A nanobody against a cyclic nucleotide-binding domain-containing protein

The surface this nanobody covered was a mostly helical face of a cyclic nucleotide-binding domain-containing protein from Hymenobacteraceae. Leucines, a methionine and a tyrosine gave it a hydrophobic character, with arginines and glutamates close by. Every structure and every effect on binding described here came from computation, and none was measured.

Target sequence: MNPKYEFLKTVKPFNLLPDEVLQGIAELLEEVHYPKEQILYLQNESKLRGVDLIVQGEYEVFFYDSEQNKRLAATYGGGYCYGGTSILLNRRRSFRTVICRKGTLVYTLHRKEFLALCRTYEAFLHYFTAEYGRRMLNEEYATL

Starting nanobody: EVQLVESGGGLVQAGGSLRLSCVASGISIENNIMAWYRQPPGNERDWVATIMDDMTAYADSVKGRFTVSRDNAKNTLYLQMNSLEPEDTATYYCWDMSNNIWGQGTLVTVSS

Structure prediction before any mutation:
């Protein structure tokens, strides 16, 4: 079996899509390996090219608030889809600084392909808009 | 000043219909992701529907009964609500998700 396809069946909201669609998406995934700890995205500077599906490793996500205080937003591991809400809302620059840990492996789905899924499948549009709404209404955005 | 103003709420009998409007000023909603939320009395604000370009998504509880749409020339978001049930009683809010701007809400009361 295609390992990218098998991985997609474990990642929300991809796991809600038909198997034939997942096989097609697997062919579009770009494999990216980060052998060393490094900064992937800088707050207010970096452009997200797509969503990153973390296969192994870890993203540490933080931001500097308006008073320049460093705030830890989250830590994400394998199975997480990073960046979907930012791309959906057409954010050209990252709201966060992201550092990956040594040996991080991701599958990246490029921006246009991700947006096409959101325009085709209700489950994608629902998942990312509901996730954003939950954060904004329940102040999870501010507690990190 | 940027505003979203909802209207069209009111008292309606179960089985009836209402059309809510959300008029935006100070911004264009044409390319934005827009949503309707509702807050039943004594409860949290819940998602109802989202529109992105021509794509729409609906909460299971309203699917088949509610339709979200927009008229870009009028800078207005709509929610057509059919086959209304008492459980649809809530304050309905328009949300520009792209800009994170909420309206003030319009009350819908559905009587049995």
């Amino acid at each position: 079996m295609n390992p990218k396809y098998e991985f997609l069946k474990t990642v929300k909201p991809f796991n809600l899509l038909p198997d034939e669609v997942l096989q097609g998406i697997a062919e579009l995934l770009e494999e990216v390996h980060y052998p060393k700890e490094q900064i992937l995205y800088l707050q207010n500077e970096s452009k997200l090219r797509g969503v990153d599906l973390i296969v192994q490793g870890e993203y540490e996500v933080f931001f500097y608030d308006s008073e320049q205080n460093k705030r830890l937003a989250a830590t994400y591991g394998g199975g997480y889809c990073y960046g979907g809400t930012s791309i959906l809302l057409n954010r050209r620059r990252s709201f966060r600084t992201v550092i990956c840990r040594k040996g991080t492996l991701v599958y990246t789905l490029h921006r246009k392909e991700f947006l096409a899924l959101c325009r085709t499948y209700e489950a994608f549009l629902h998942y990312f808009t509901a996730e954003y709404g939950r954060r904004m209404l329940n102040e999870e955005y501010a507690t990190l | 000043e940027v505003q979203l103003v909802e209207s069209g709420g009111g008292l309606v009998q179960a089985g009836g219909s209402l059309r809510l409007s959300c008029v935006a000023s100070g911004i264009s909603i044409e390319n934005n992701i827009m949503a309707w939320y509702r807050q039943p009395p004594g409860n949290e604000r819940d998602w109802v529907a989202t529109i992105m370009d021509d794509m729409t998504a609906y909460a299971d509880s309203v699917k088949g009964r509610f339709t979200v749409s927009r008229d870009n020339a009028k800078n207005t978001l709509y929610l057509q609500m059919n086959s209304l049930e008492p459980e649809d009683t809530a304050t309905y809010y328009c949300w520009d998700m792209s800009n994170n701007i909420w309206g003030q809400g319009t009350l819908v009361t559905v009587s049995s």

Residues are numbered sequentially along each chain, not by an antibody scheme. In the starting model, the binder's CDR2 lay against the target between R119 and T129, using T50, M52, M55 and A57, with D53 forming a salt bridge to target R119. In CDR1, I33 met target L88 and L89. CDR3 covered the target from T129 to M136, and framework residues reached target H126 and L137. Each step was made on the best design so far, the parent, and compared with it.

The first step, A57G/Y58W/N100S, ranked far worse than the starting design. Binder A57 had rested on target E122 and L125, Y58 had made a backbone hydrogen bond to E122, and N100 had touched target M136. The variant could not be placed reliably on the target, and the damage could not be assigned to any one edit.

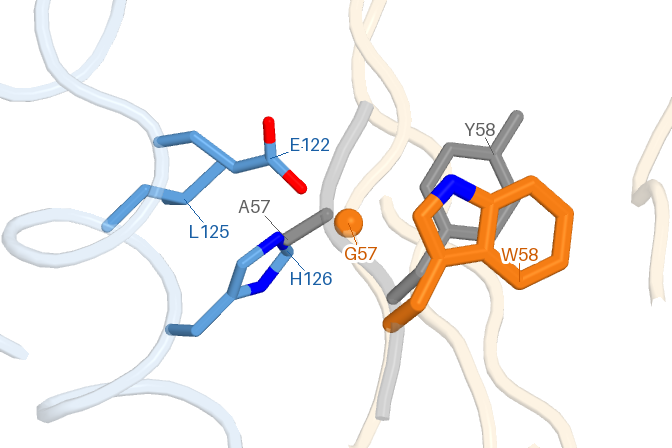
A57G and Y58W near target E122, L125 and H126, with old side chains in gray, new ones in orange and target residues in blue. Dashes in these pictures mark polar contacts in a single prediction; the text goes by what most predictions agree on, which may be fewer bonds.

Next came I33V/W95V/N100R, whose predicted effect was negative. In the parent, I33 met the target's leucine pair, W95 lay across target Y132, G133 and M136, and N100 also reached M136. A glycine in a helix leaves room for a broad ring, so losing the tryptophan may have mattered, but there was no trustworthy model of the variant to check this against.

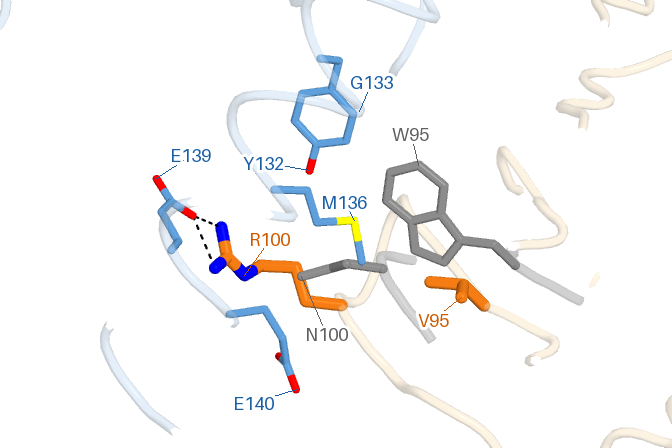
N100R and W95V with target Y132, G133, M136, E139 and E140.

A57W, on its own, was expected to hurt badly. The alanine's methyl group had sat against target E122 and L125, and with tryptophan there no convincing complex emerged. Most likely the space was too tight for an indole.

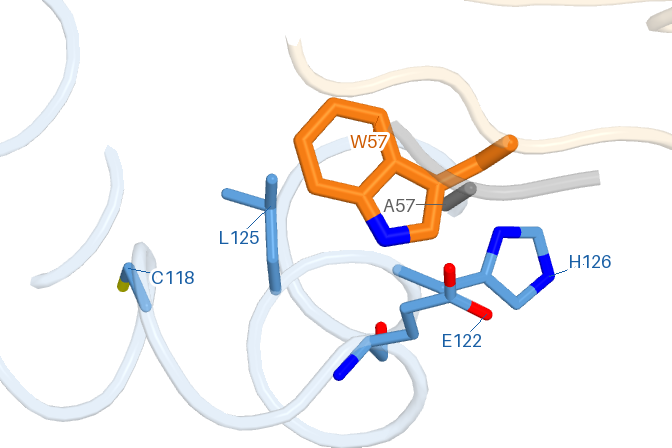
A57W beside target C118, E122, L125 and H126.

With T56I, in CDR2, the modelled interface improved, and this variant became the parent. The threonine had only grazed target E122 and L125, and the isoleucine only grazed E122. Elsewhere, binder M52 gained contact with target C118, while binder S98 lost its backbone hydrogen bond to target R91. Any benefit was probably indirect, perhaps through the way the loop sat.

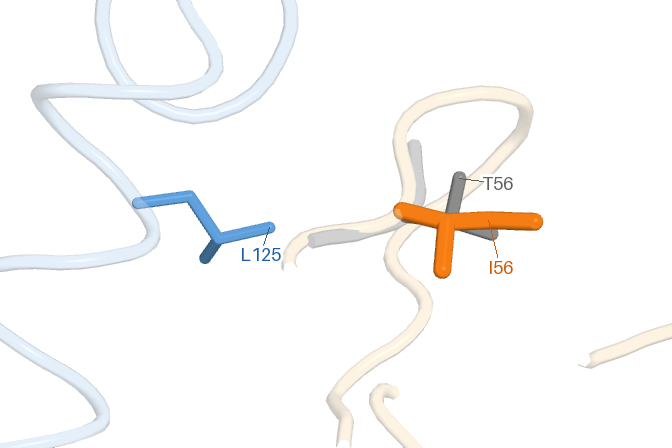
T56I shown with target L125.

D53Y was predicted to diminish binding. The aspartate's salt bridge to target R119 disappeared, and the tyrosine found no stable partner. The nanobody shifted, its D54 pairing with R119 instead, and among other rearrangements binder R45 left target L137 and binder T50 left target L125. The replacement bridge apparently did not make up for the original arrangement.

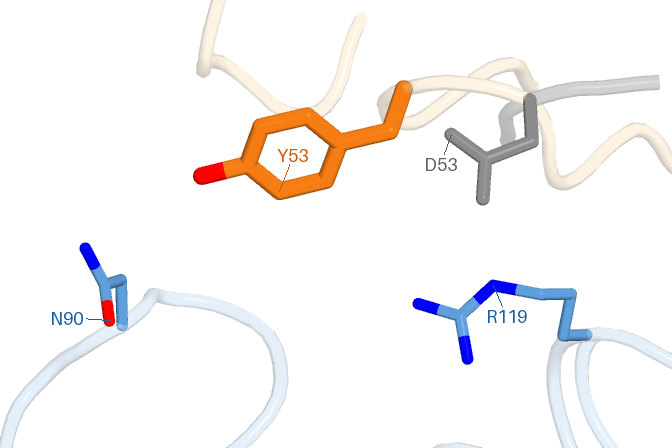
D53Y with target N90 and R119.

Exchanging one isomer for another, I56L ranked worse. Leucine skimmed target E122 just as isoleucine had, but binder T50 lost its packing against target L125 and T129, and binder A57 lost target H126. Since isoleucine outranked both threonine and leucine, its combination of beta-branching and hydrophobic bulk may have helped position the neighboring residues.

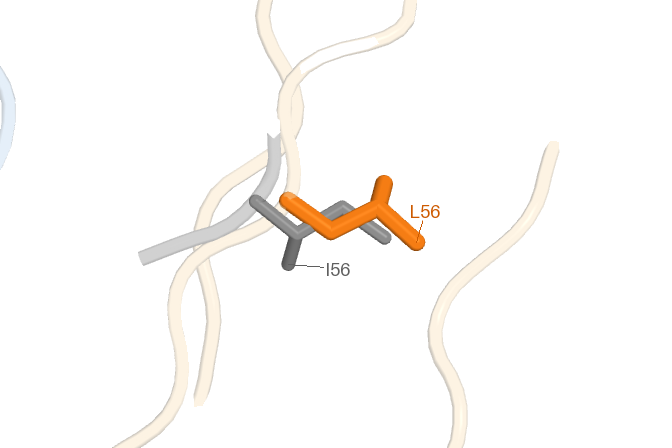
I56L, with no target residue near enough to be drawn.

For T50F, the predicted effect was strongly negative. This threonine at the start of CDR2 had fitted against target L125 and T129, and the phenylalanine variant had no dependable placement. A plausible reading is that the ring was too large for a spot so close to the target helix.

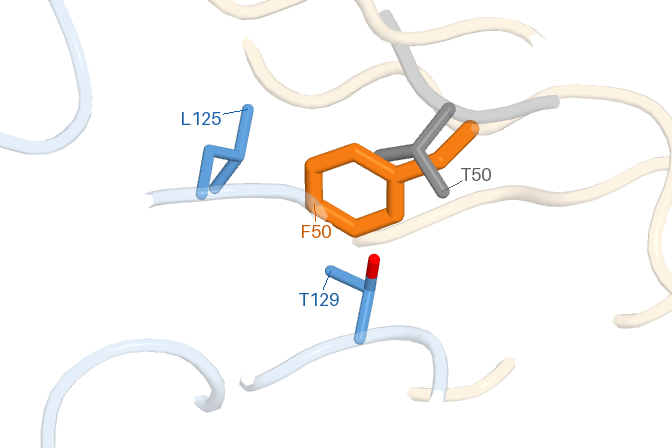
T50F next to target L125 and T129.

The following step, D53I, was expected to hurt. Isoleucine made no lasting contact with the target, binder D54 again took over the salt bridge to target R119, and binder M52 came away from target C118 and R119. With an aromatic and an aliphatic replacement both falling short, the negative charge seemed to be what counted at position 53.

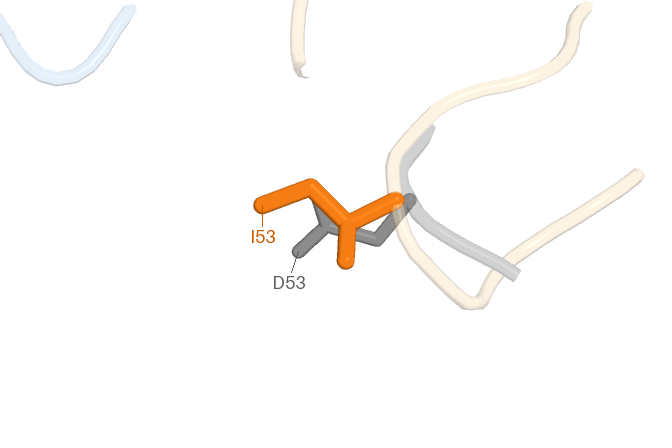
D53I, with the old binder laid onto the new pose and no target residue within drawing distance.

M52Y/A57V/S98T was predicted to boost binding greatly, and all three edits were carried forward. Binder Y52 kept the methionine's contacts with target L88, C118, R119 and L125 and added a hydrogen bond to R119. V57 lay against target E122 and H126, as the alanine had in the parent. In CDR3, where S98 had merely brushed target L89, T98 restored the backbone hydrogen bond to target R91. Binder T50 lost target L125, and the salt bridge from binder K63 to target E122 also went. Tyrosine is a natural fit for a hydrophobic patch edged by arginine, although this step alone could not apportion the credit.

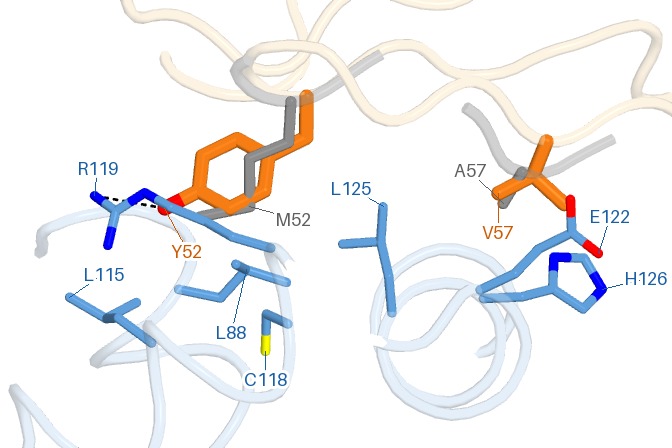
M52Y and A57V among target L88, C118, R119, E122, L125 and H126.

Against this new parent, M97K ranked far worse. The CDR3 methionine had nestled against target T129 and Y132, and the lysine variant gave no credible docked structure. The two side chains are of similar length, so the likely problem was burying a charge without a partner.

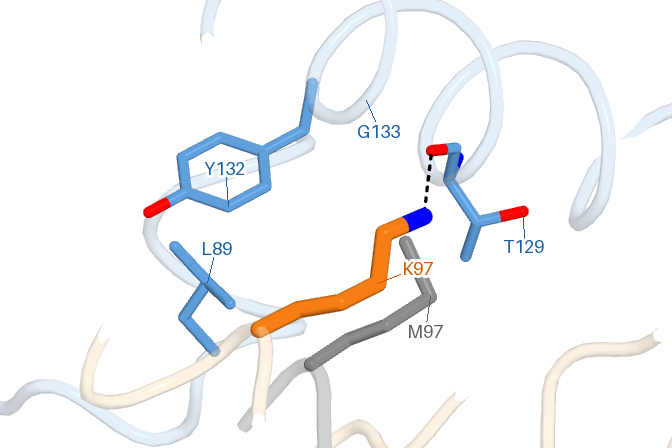
M97K with target L89, T129, Y132 and G133.

With N100K, the modelled interface deteriorated. The asparagine had made only glancing contact with target Y132 and M136. Lysine packed against both, but it also brought a positive charge close to target R91, and that repulsion probably outweighed the extra packing.

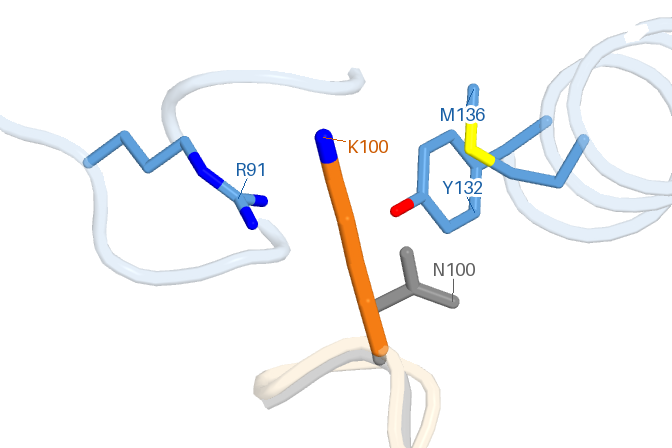
N100K near target R91, Y132 and M136.

Y52V had a negative predicted effect. Valine hardly reached target L88, L125 and T129, and both the tyrosine's packing and its hydrogen bond to target R119 were gone. Binder M55 also moved off target T120 and Y121 and onto C118. The short side chain seemed unable to fill the site.

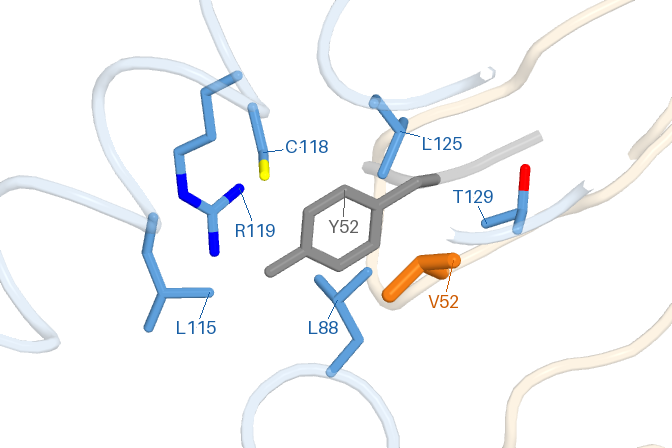
Y52V among target L88, C118, R119, L125 and T129.

At the same position, Y52I was predicted to diminish binding sharply. Isoleucine held on to target L88 and L125 but lost C118 and R119, including the hydrogen bond, and binder M55 moved as in the previous step. Together, the two results suggested that the tyrosine's reach and hydroxyl mattered beyond simple hydrophobicity. The contacts did not explain why isoleucine fared worse than valine.

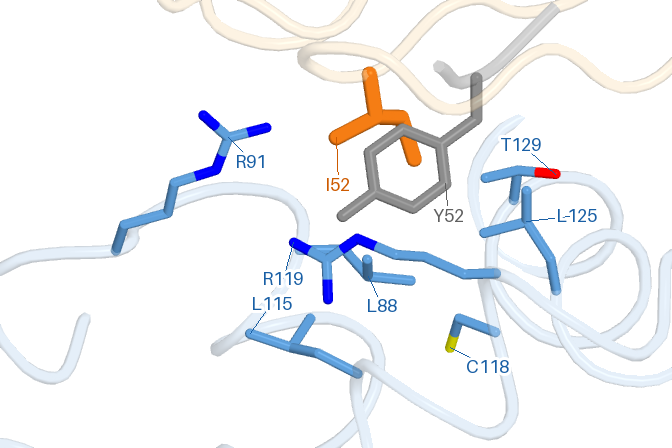
Y52I with target L88, R91, C118, R119 and L125.

I33V, now tested alone, was expected to help, and it joined the parent. Isoleucine had by this point been touching only target L88, whereas valine met both L88 and L89, perhaps because the smaller side chain let CDR1 settle more evenly. The same edit had been part of the unfavorable second step, where its companions or the different parent may have hidden its value.

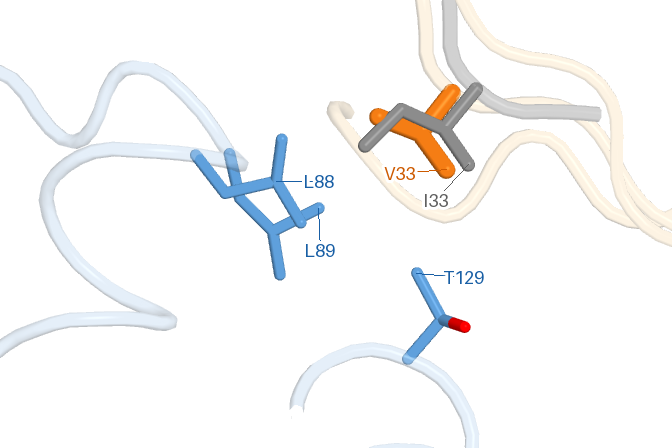
I33V beside target L88, L89 and T129.

The combination T50F/Y52H/T98S ranked far worse, and its position on the target was uncertain. In the parent, T50 touched target T129, Y52 filled the site between target L88 and R119, and T98 hydrogen-bonded through the backbone to target R91. T50F was the obvious suspect, given its earlier result alone, but the other edits could have contributed.

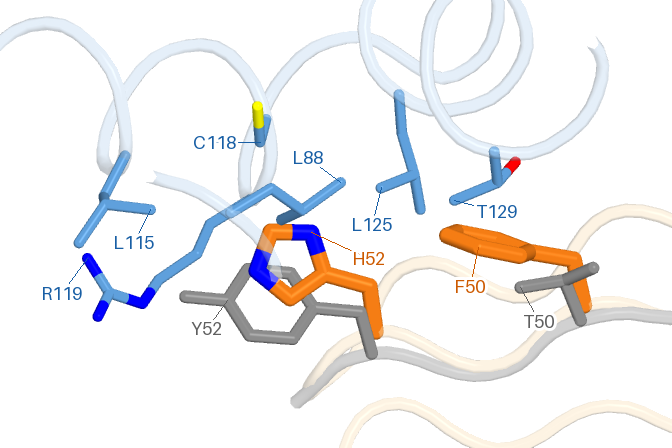
Y52H and T50F, with the variant laid onto the earlier design's pose, near target L88, R119, L125 and T129.

With Y52L/I56R/T98G, the modelled interface deteriorated severely. Binder L52 retained target C118, R119 and L125 but lost L88 and the hydrogen bond. R56, like the isoleucine, scarcely met target E122, and G98 gave up the bond to target R91 for faint contacts with L88, L89 and N90. The nanobody shifted, taking V33 off both target leucines. Loss of that patch may explain much of the result, though no single edit could be blamed.

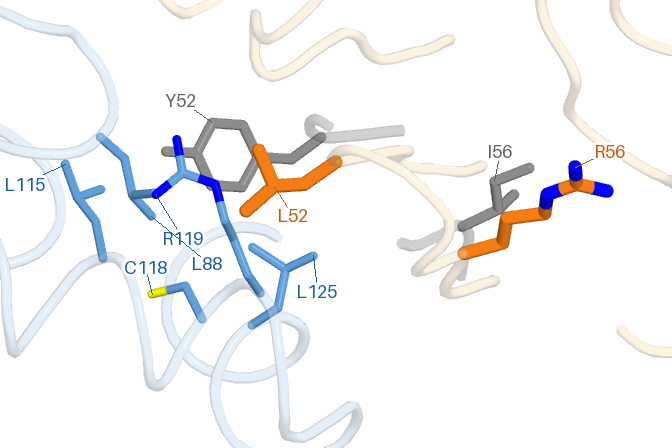
Y52L and I56R with target L88, L115, C118, R119 and L125.

D53S/M97Y/N100W was expected to hurt a great deal. In the parent, D53 lay against target R119 and formed a salt bridge with it, M97 rested on target T129 and Y132, and N100 just brushed target Y132 and M136. The model of the variant was too uncertain to show what replaced those contacts. Removing the acid at 53 had been unfavorable twice before, and two new aromatic side chains may have crowded CDR3 against the target helix, but their separate effects could not be told apart.

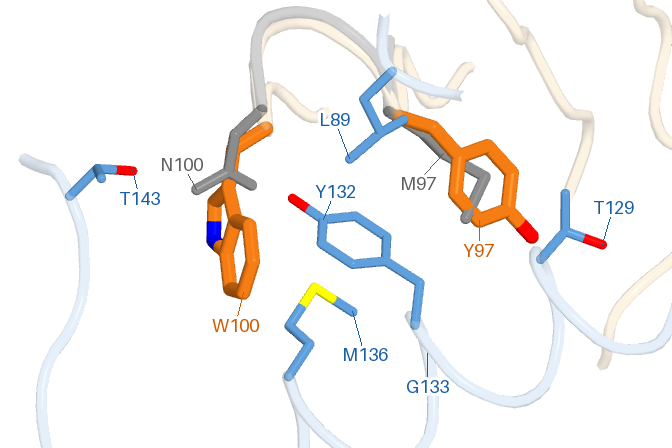
M97Y and N100W with target L89, T129, Y132, G133 and M136.

M55L ranked about the same as the parent, which was retained. Leucine covered the same target residues as methionine, R119, T120, Y121, E122 and L125, and binder V57 picked up target L125. The position appeared to accept either hydrophobic side chain.

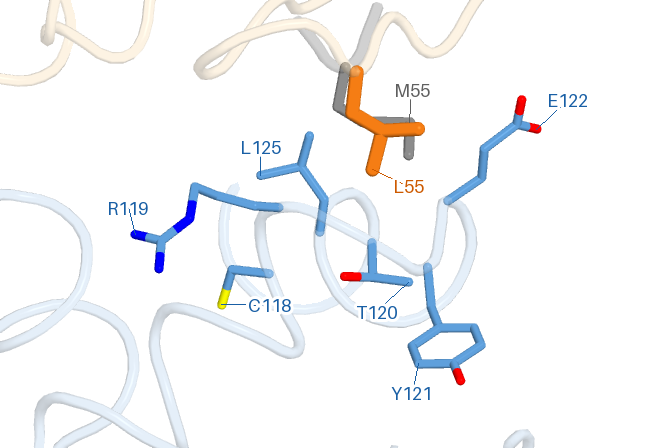
M55L alongside target R119, T120, Y121, E122 and L125.

The best design overall carried I33V/M52Y/T56I/A57V/S98T. It ranked far better than the starting nanobody, and its interface was predicted with confidence.

Final sequence: EVQLVESGGGLVQAGGSLRLSCVASGISIENNVMAWYRQPPGNERDWVATIYDDMIVYADSVKGRFTVSRDNAKNTLYLQMNSLEPEDTATYYCWDMTNNIWGQGTLVTVSS

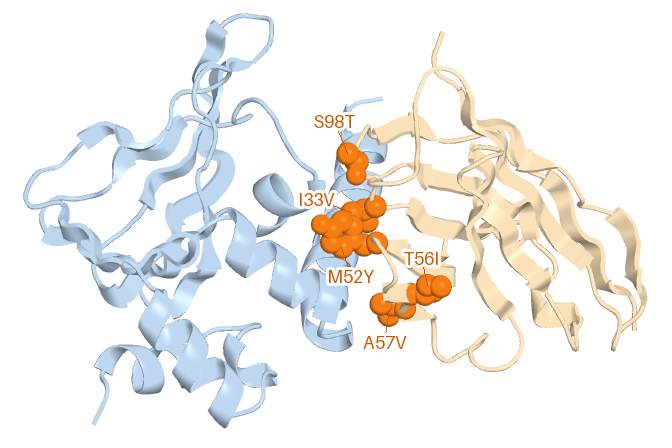
The whole final complex, with the target in pale blue, the binder in pale orange and the side chains that differ from the start as orange spheres.

Taken together, the predictions favored a binder whose CDR2 fitted closely around target R119 and L125. That meant tyrosine at binder position 52 for both packing and a hydrogen bond, aspartate at 53 to pair with R119, and methionine or leucine at 55. They favored compact residues at 50 and 57, here threonine and valine, and isoleucine at 56 despite its slight direct contact. Valine at 33 suited target L88 and L89. In CDR3, the preferred design kept hydrophobic W95 and M97 against the helix around target Y132, with T98 making a backbone hydrogen bond to target R91. Framework Y37, R45 and W102 covered target L137, and W47 met target H126, though none of these was varied.

The predictions argued against large aromatics at binder positions 50 and 57, branched aliphatic residues in place of Y52, removal of the acid at 53, and positive charge at 97 or at 100, near target R91.